# Designing an antibody against a Helicobacter FkbM methyltransferase domain protein

The target is a methyltransferase FkbM domain-containing protein from Helicobacter: MKIDTDGFDFKVLRSARETLEMHKPCIYFEWDKFHLEAQNENVLSIFSFLGELGYEWAIIYDNFGNLLCTISTSDTQNLALLMKYTKISNCNIFYYDVLLFHSISDCEEYLRYKGV

The starting antibody Fv, with each chain numbered sequentially: VH: QVQLQQSDAELVKPGASVKISCKASGYDLTLHELHWVKQKPEQGLEWIGYIIAYLDNIKYNEKFKGKATLTADKSSSTAYMQLNSLTSEDSAVYFCKMYGLGYWGQGTTLTVSS VL: DIVMTQSQKFMSTSLGNRVSVTCKASQNLYGFLAWFQQKPGQSPKTLIYSATYRYSGVPDRFTGSGSGTDFTLTINNVQSEDLAEYFCQQSFNYPHTFGGGTKLEIK

Co-folded model of the target and the binder:
Amino acid sequence: MKIDTDGFDFKVLRSARETLEMHKPCIYFEWDKFHLEAQNENVLSIFSFLGELGYEWAIIYDNFGNLLCTISTSDTQNLALLMKYTKISNCNIFYYDVLLFHSISDCEEYLRYKGV
Amino acid sequence: QVQLQQSDAELVKPGASVKISCKASGYDLTLHELHWVKQKPEQGLEWIGYIIAYLDNIKYNEKFKGKATLTADKSSSTAYMQLNSLTSEDSAVYFCKMYGLGYWGQGTTLTVSS
Amino acid sequence: DIVMTQSQKFMSTSLGNRVSVTCKASQNLYGFLAWFQQKPGQSPKTLIYSATYRYSGVPDRFTGSGSGTDFTLTINNVQSEDLAEYFCQQSFNYPHTFGGGTKLEIK
């Protein structure tokens, strides 16, 4: 199951909490500092919410669709650095797409399929 | 339901080593971020570190580097913490805890007696 | 290291009352805050994650609130089984750190 909201809305993900706990779907969302701040949302708190539900590993894509890295949802320092990077002058990276699986083995299988 | 089962209480002499185990029923701990926590009598909790065995990703609290070694056996889906060069300051209850889903082990009491 | 302060070491209340346990962090936690209950002789049990969300099976009378550096665990309609020590923990920076705990006594 994919949860995709244009401009990302933490409210949508939080309201889906029971679905995430019961069905453990693959999650895909846009991680965009500009839109989150416009909604008065903390840019890092989603990873605390998802991580504590068992979504412990994330695949990060840049806004051009390139696989950038994988990261633990508990790795707050590097998550903060990723978001800080979008504020750098002359940076063409303004947001990320985030893909999470409830199982790290499913995440690794996905990466193999993508040739990584 | 995930239950984290730890090895039994230990009574050991100073200078010895001990290896505490942690295993989940119906769940492969080696695929998850597993934390270790120390609780001394009368006082609070101290974070020791974590292991994500599948990724060979380990982090230690600087205070416990050299004291604790975190490992896992992927074939048995069992995590371990070894404590070396034991002193009375190591007497405590030690817990394993999953990062996600909030599960704690029952604790392993370590008594270092001279 | 992030210092987690629970200024009240002991609290006393009566059945049915509302109590609030406070926790203050030395810096912004960005919602990376959890609350634990530890009953005498038992291991901790996670009550609240991400500052405000209850884990499955945690009674509705437990409520987490706050943000930034100031967090509160509120227990409504206190029950006899709520006799326990309550700890906050931050998971924003390494090393992860815990508050000193608040022991709840029920008269």

All structures and effects described here come from computational prediction, not measurement, and real binding may differ.

## 1. What does heavy-chain L31K do?

Heavy-chain Leu31, in CDR-H1, rests against the target's Ile104. Replacing it with lysine is predicted to be neutral. Lys31 leans on the neighbouring Ser105 instead, apparently an even trade, and the parent sequence keeps leucine.

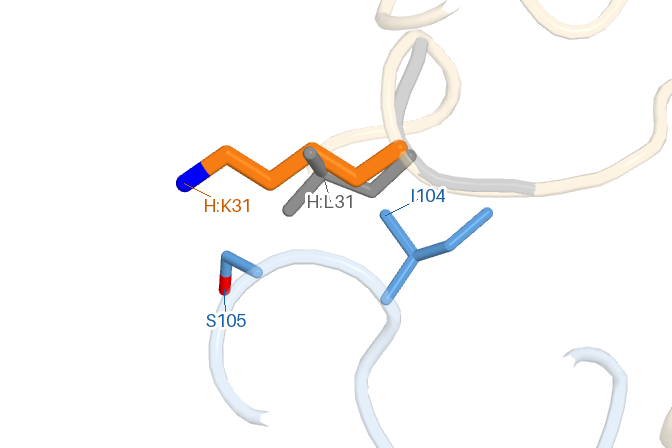
Heavy-chain L31K near the target's Ile104 and Ser105, with the old side chain in gray, the new one in orange and target residues in blue. Only one of the repeated predictions is pictured each time, with dashes for its possible hydrogen bonds; the description keeps to bonds found in a majority of the models.

## 2. How do light-chain Y53D and N93T fare?

Light-chain Tyr53, in CDR-L2, hydrogen-bonds to the target's Arg14 and lies against Phe49, while Asn93 only grazes Thr76 and Gln77. The modelled interface deteriorates sharply, and the mutant has no reliable placement on the target. Losing the tyrosine ring is a plausible cause, though the paired mutations cannot be separated.

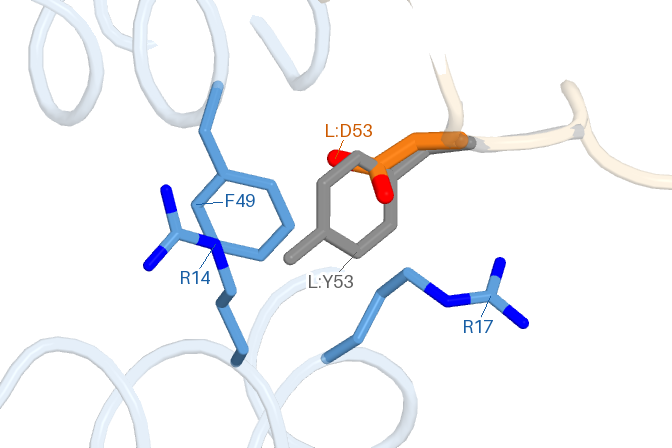
Light-chain Y53D, laid onto the parent's pose, with the target's Arg14, Arg17 and Phe49.

## 3. What happens with heavy-chain Y99R?

Heavy-chain Tyr99, in CDR-H3, contacts the target's Gly51, Glu56 and Ser74. With arginine here, predicted affinity increases, and this mutant becomes the parent sequence.

Arg99 still touches Gly51 and Ser74, but adds a salt bridge to Glu52 and hydrogen bonds to Thr73 and the Phe47 backbone. Its long, positive side chain seems well suited to this oxygen-rich patch, enough to outweigh heavy-chain Leu101 losing its hold on the target.

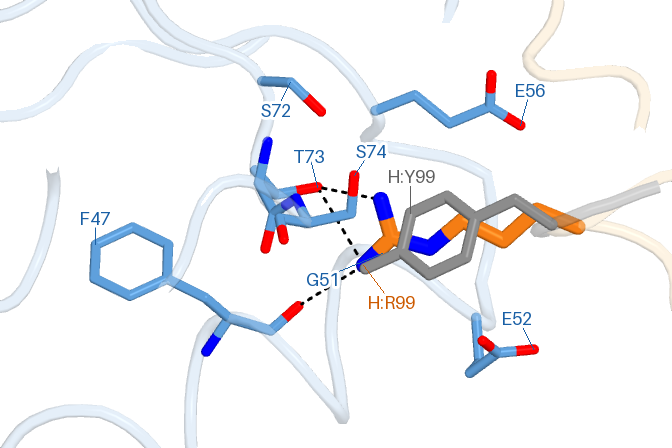
Heavy-chain Y99R among the target's Phe47, Gly51, Glu52, Glu56, Thr73 and Ser74.

## 4. What about heavy-chain Y50T with light-chain F32R?

Heavy-chain Tyr50 just brushes the target's Ser74. Light-chain Phe32, in CDR-L1, nestles among Leu44, Phe47, Ser48 and Thr76. The pair is predicted to be strongly deleterious, leaving no trustworthy pose. A charge in that partly hydrophobic patch is the likelier culprit, but Y50T may contribute.

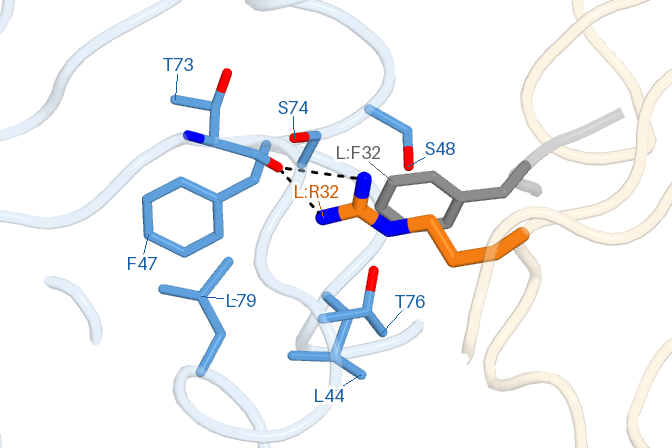
Light-chain F32R with the target's Leu44, Phe47, Ser48 and Thr76.

## 5. What is the effect of heavy-chain H32Y and Y54G?

Heavy-chain His32 touches the target's Glu56, and Tyr54, in CDR-H2, covers Ile104, Ser105 and Glu108. Predicted binding is weaker for the mutant, so both stay as they were.

Tyr32 only skims Glu56 and His102, and Gly54 has no side chain to lay across the target helix. Either loss could matter, as could light-chain Ser50 dropping its hydrogen bond to Ser48.

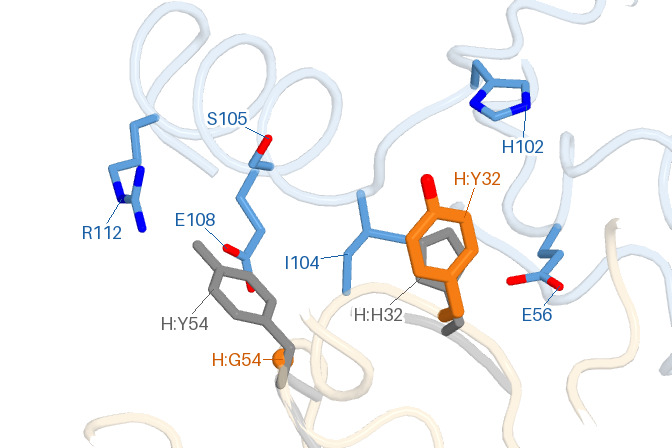
Heavy-chain Y54G and H32Y with the target's Glu56, His102, Ile104, Ser105 and Glu108.

## 6. How do light-chain F32D and Y53H work together?

Light-chain Phe32 sits by the target's Leu44 and Phe47, and Tyr53 lies along Arg14, Arg17 and Phe49. These mutations are predicted to diminish binding greatly, and no convincing complex emerges. Aspartate is costly to bury and histidine has less reach than tyrosine, so either may be responsible.

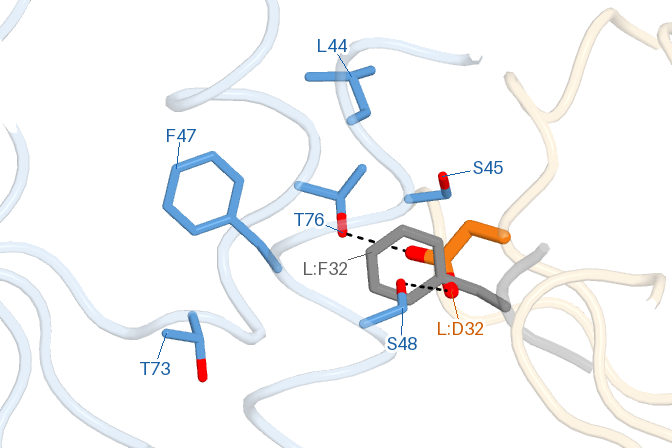
Light-chain F32D beside the target's Leu44, Phe47, Ser48 and Thr76.

## 7. What comes of heavy-chain H32W with light-chain F32S?

Heavy-chain His32 meets the target's Glu56, while light-chain Phe32 occupies the patch around Phe47. Predicted affinity decreases steeply, and the parent sequence stands.

The new tryptophan contacts Gly54 instead, and the serine hardly reaches Ser48. Light-chain Gly31 also loses its backbone hydrogen bond to Ser48. Serine probably leaves the patch underfilled, although the tryptophan's share is unknown.

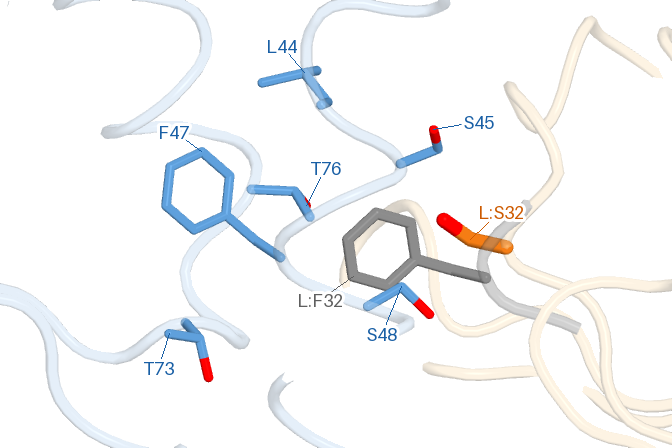
Light-chain F32S with the target's Leu44, Phe47, Ser48 and Thr76.

## 8. How does heavy-chain R99Q compare?

Heavy-chain Arg99 pairs with the target's Glu52 and reaches Phe47, Gly51, Thr73 and Ser74. With glutamine, predicted binding is much weaker, so arginine stays.

Gln99 retains only a hydrogen bond to Glu52. Polarity alone seems insufficient: both arginine and the original tyrosine are large enough to lie against Gly51 and Ser74, which glutamine does not do.

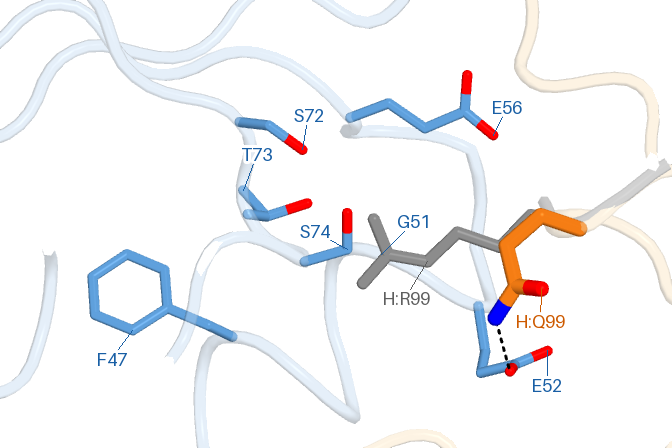
Heavy-chain R99Q with the target's Phe47, Gly51, Glu52, Thr73 and Ser74.

## 9. What do light-chain Y30R and F32T change?

Light-chain Tyr30 rests on the target's Asn42 and Leu44, with Phe32 on Leu44, Phe47, Ser48 and Thr76. The modelled interface deteriorates badly, and neither mutation is kept.

Arg30 preserves the tyrosine's contacts, whereas Thr32 makes only glancing ones with Ser48 and Thr76. Backbone hydrogen bonds to Ser48 and Glu56 also disappear. This suggests, without proving, that the missing ring at position 32 is the main problem.

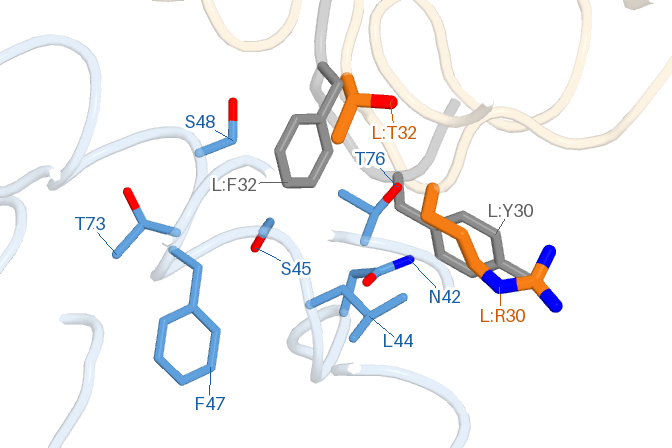
Light-chain F32T and Y30R with the target's Asn42, Leu44, Phe47, Ser48 and Thr76.

## 10. What follows from heavy-chain L31M and light-chain Y49V?

Heavy-chain Leu31 now makes only faint contacts around the target's Ile104. Light-chain Tyr49, a framework residue, spans Phe49, Glu52 and Leu53. The combination is predicted to be deleterious and is set aside.

Met31 settles against Ser105, as lysine did without penalty. Val49 keeps Glu52 but lets go of Phe49 and Leu53, so lost hydrophobic contact is the more likely explanation.

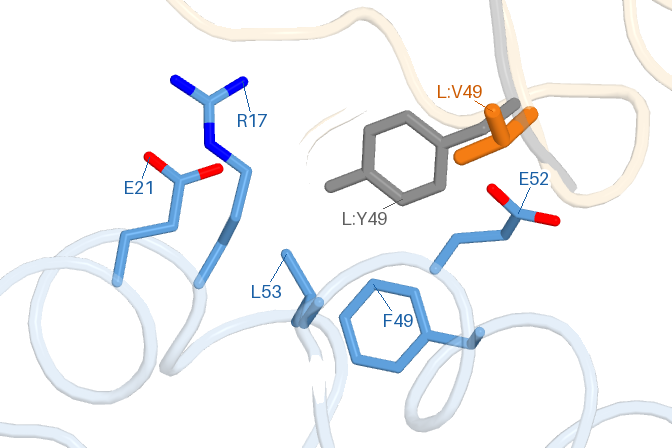
Light-chain Y49V near the target's Phe49, Glu52 and Leu53.

## 11. What does light-chain H96Y bring?

Light-chain His96, in CDR-L3, has no consistent contact with the target. Predicted affinity is essentially unchanged with tyrosine. The larger ring only brushes Ser74, probably too lightly to matter, and histidine remains.

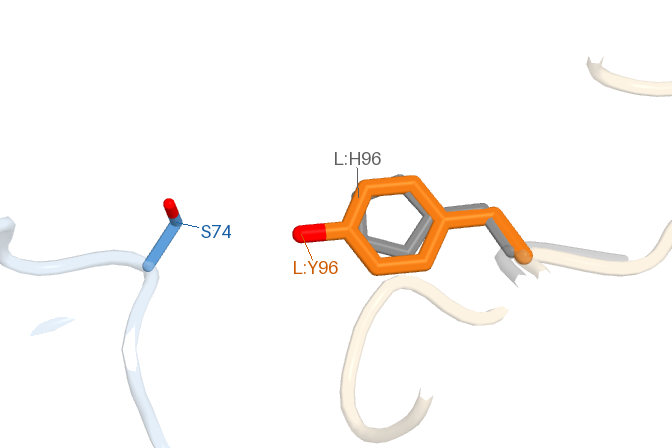
Light-chain H96Y beside the target's Ser74.

## 12. How does heavy-chain R99E play out?

Heavy-chain Arg99 hydrogen-bonds to the target's Phe47 and Thr73 and forms a salt bridge with Glu52. Reversing its charge is predicted to diminish binding severely.

The antibody adopts a different pose, in which Glu99 makes no lasting target contact. Glutamate cannot donate arginine's hydrogen bonds and is probably repelled by Glu52 and Glu56. The parent sequence keeps Arg99.

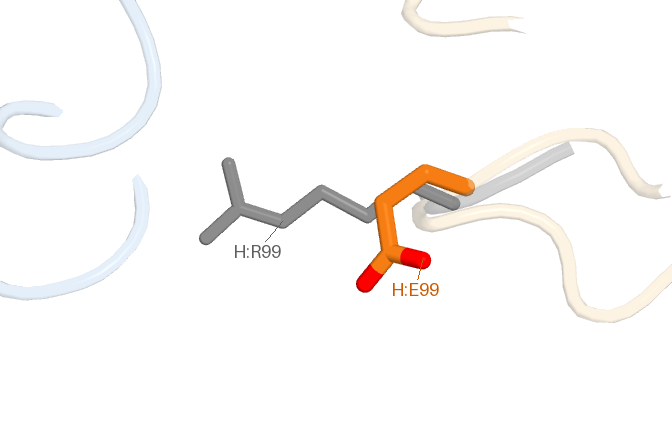
Heavy-chain R99E, with the parent laid onto the mutant's pose and no target residue near enough to draw.

## 13. What difference does light-chain S50T make?

Light-chain Ser50, in CDR-L2, hydrogen-bonds to the target's Ser48 and touches Phe49. The mutation is predicted to be neutral, and serine is retained. Threonine's hydroxyl appears to do the same job, and an added hydrogen bond to the Phe49 backbone brings no clear gain.

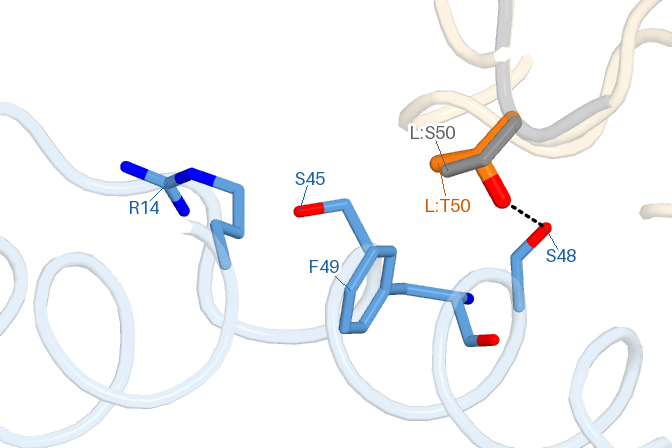
Light-chain S50T with the target's Arg14, Ser45, Ser48 and Phe49.

## 14. Where do light-chain F32W and Y55R lead?

Light-chain Phe32 contacts the target's Leu44, Phe47, Ser48 and Thr76, while Tyr55, in CDR-L2, has no stable contact in the current parent sequence. The modelled interface improves, and both mutations are carried forward.

Trp32 keeps an aromatic ring against Phe47, extends to Ser74 and hydrogen-bonds to the Leu44 backbone, which phenylalanine's side chain cannot do. Arg55 forms a salt bridge with Glu52 and a hydrogen bond to its backbone. Heavy-chain Arg99 gives up its own salt bridge to Glu52, while heavy-chain Leu101 regains a backbone hydrogen bond there. Both new side chains look well matched, but neither can be credited alone.

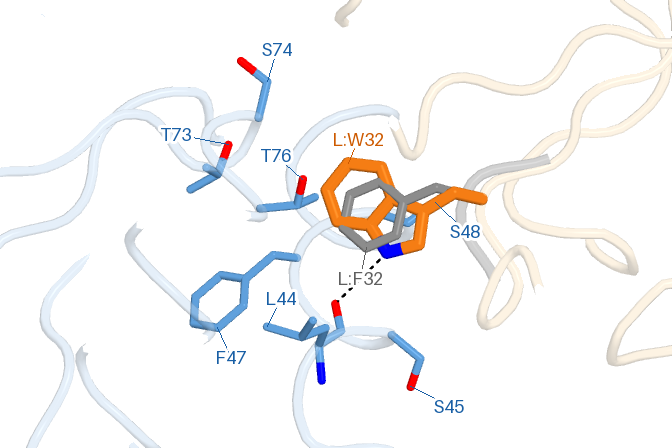
Light-chain F32W among the target's Leu44, Phe47, Ser48, Ser74 and Thr76.

## 15. What about heavy-chain I52V?

Heavy-chain Ile52, in CDR-H2, lightly touches the target's Ser72 and Ile104. Predicted binding is about the same with valine, which still grazes Ile104. The removed methyl group seems to contribute little, and the parent sequence is unchanged.

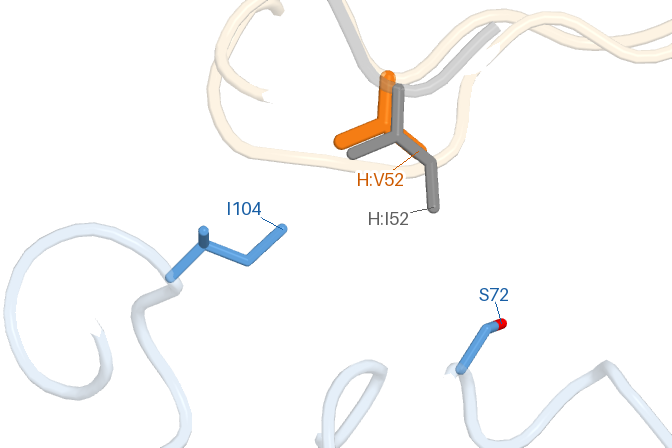
Heavy-chain I52V with the target's Ser72 and Ile104.

## 16. What does heavy-chain E33F do?

Heavy-chain Glu33, in CDR-H1, hydrogen-bonds to the target's Ser74 through its side chain and to Glu56 through its backbone. With phenylalanine, predicted affinity decreases, so glutamate stays.

The Glu56 contacts survive, but the ring cannot hydrogen-bond to Ser74, and heavy-chain Arg99 loses its bond to the Thr73 backbone. This polar loop seems to prefer a polar partner.

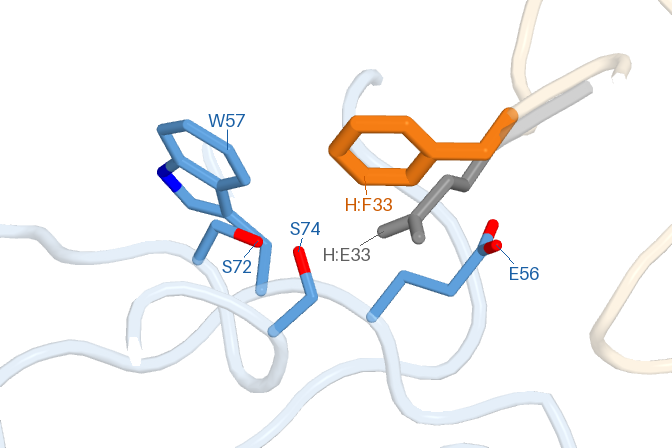
Heavy-chain E33F with the target's Glu56, Trp57, Ser72 and Ser74.

## What does this target want from a binder?

The best design is mutant 14, carrying heavy-chain Y99R and light-chain F32W and Y55R. Its modelled interface is confident, and its predicted binding is much stronger than that of the starting antibody.

Its sequence is: VH: QVQLQQSDAELVKPGASVKISCKASGYDLTLHELHWVKQKPEQGLEWIGYIIAYLDNIKYNEKFKGKATLTADKSSSTAYMQLNSLTSEDSAVYFCKMRGLGYWGQGTTLTVSS VL: DIVMTQSQKFMSTSLGNRVSVTCKASQNLYGWLAWFQQKPGQSPKTLIYSATYRRSGVPDRFTGSGSGTDFTLTINNVQSEDLAEYFCQQSFNYPHTFGGGTKLEIK

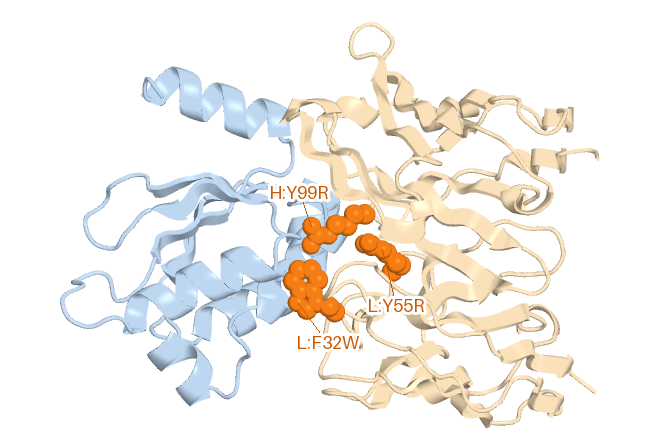
The final complex, with the target in pale blue, the antibody in pale orange and side chains that differ from the start as orange spheres.

The predictions favor a long hydrogen-bond donor at heavy-chain 99, where arginine reaches the target's Phe47 backbone and Thr73. They also favor a large aromatic at light-chain 32, against Phe47, Ser48 and Thr76. Tryptophan there does best, together with a light-chain Arg55 facing Glu52.

Around these, heavy-chain Glu33 supplies a polar partner for Ser74. Tyrosines seem worth keeping at light-chain 49 and 53, over the target's Phe49, and at heavy-chain 54, over Ile104, though each was only changed as part of a pair. Heavy-chain 31 and 52 and light-chain 50 and 96 tolerate the single mutations tried, without gain.

The predictions disfavor glutamine or glutamate at heavy-chain 99 and phenylalanine at heavy-chain 33. Small or charged residues at light-chain 32 also look best avoided, since every double mutant containing one is predicted to bind far more weakly.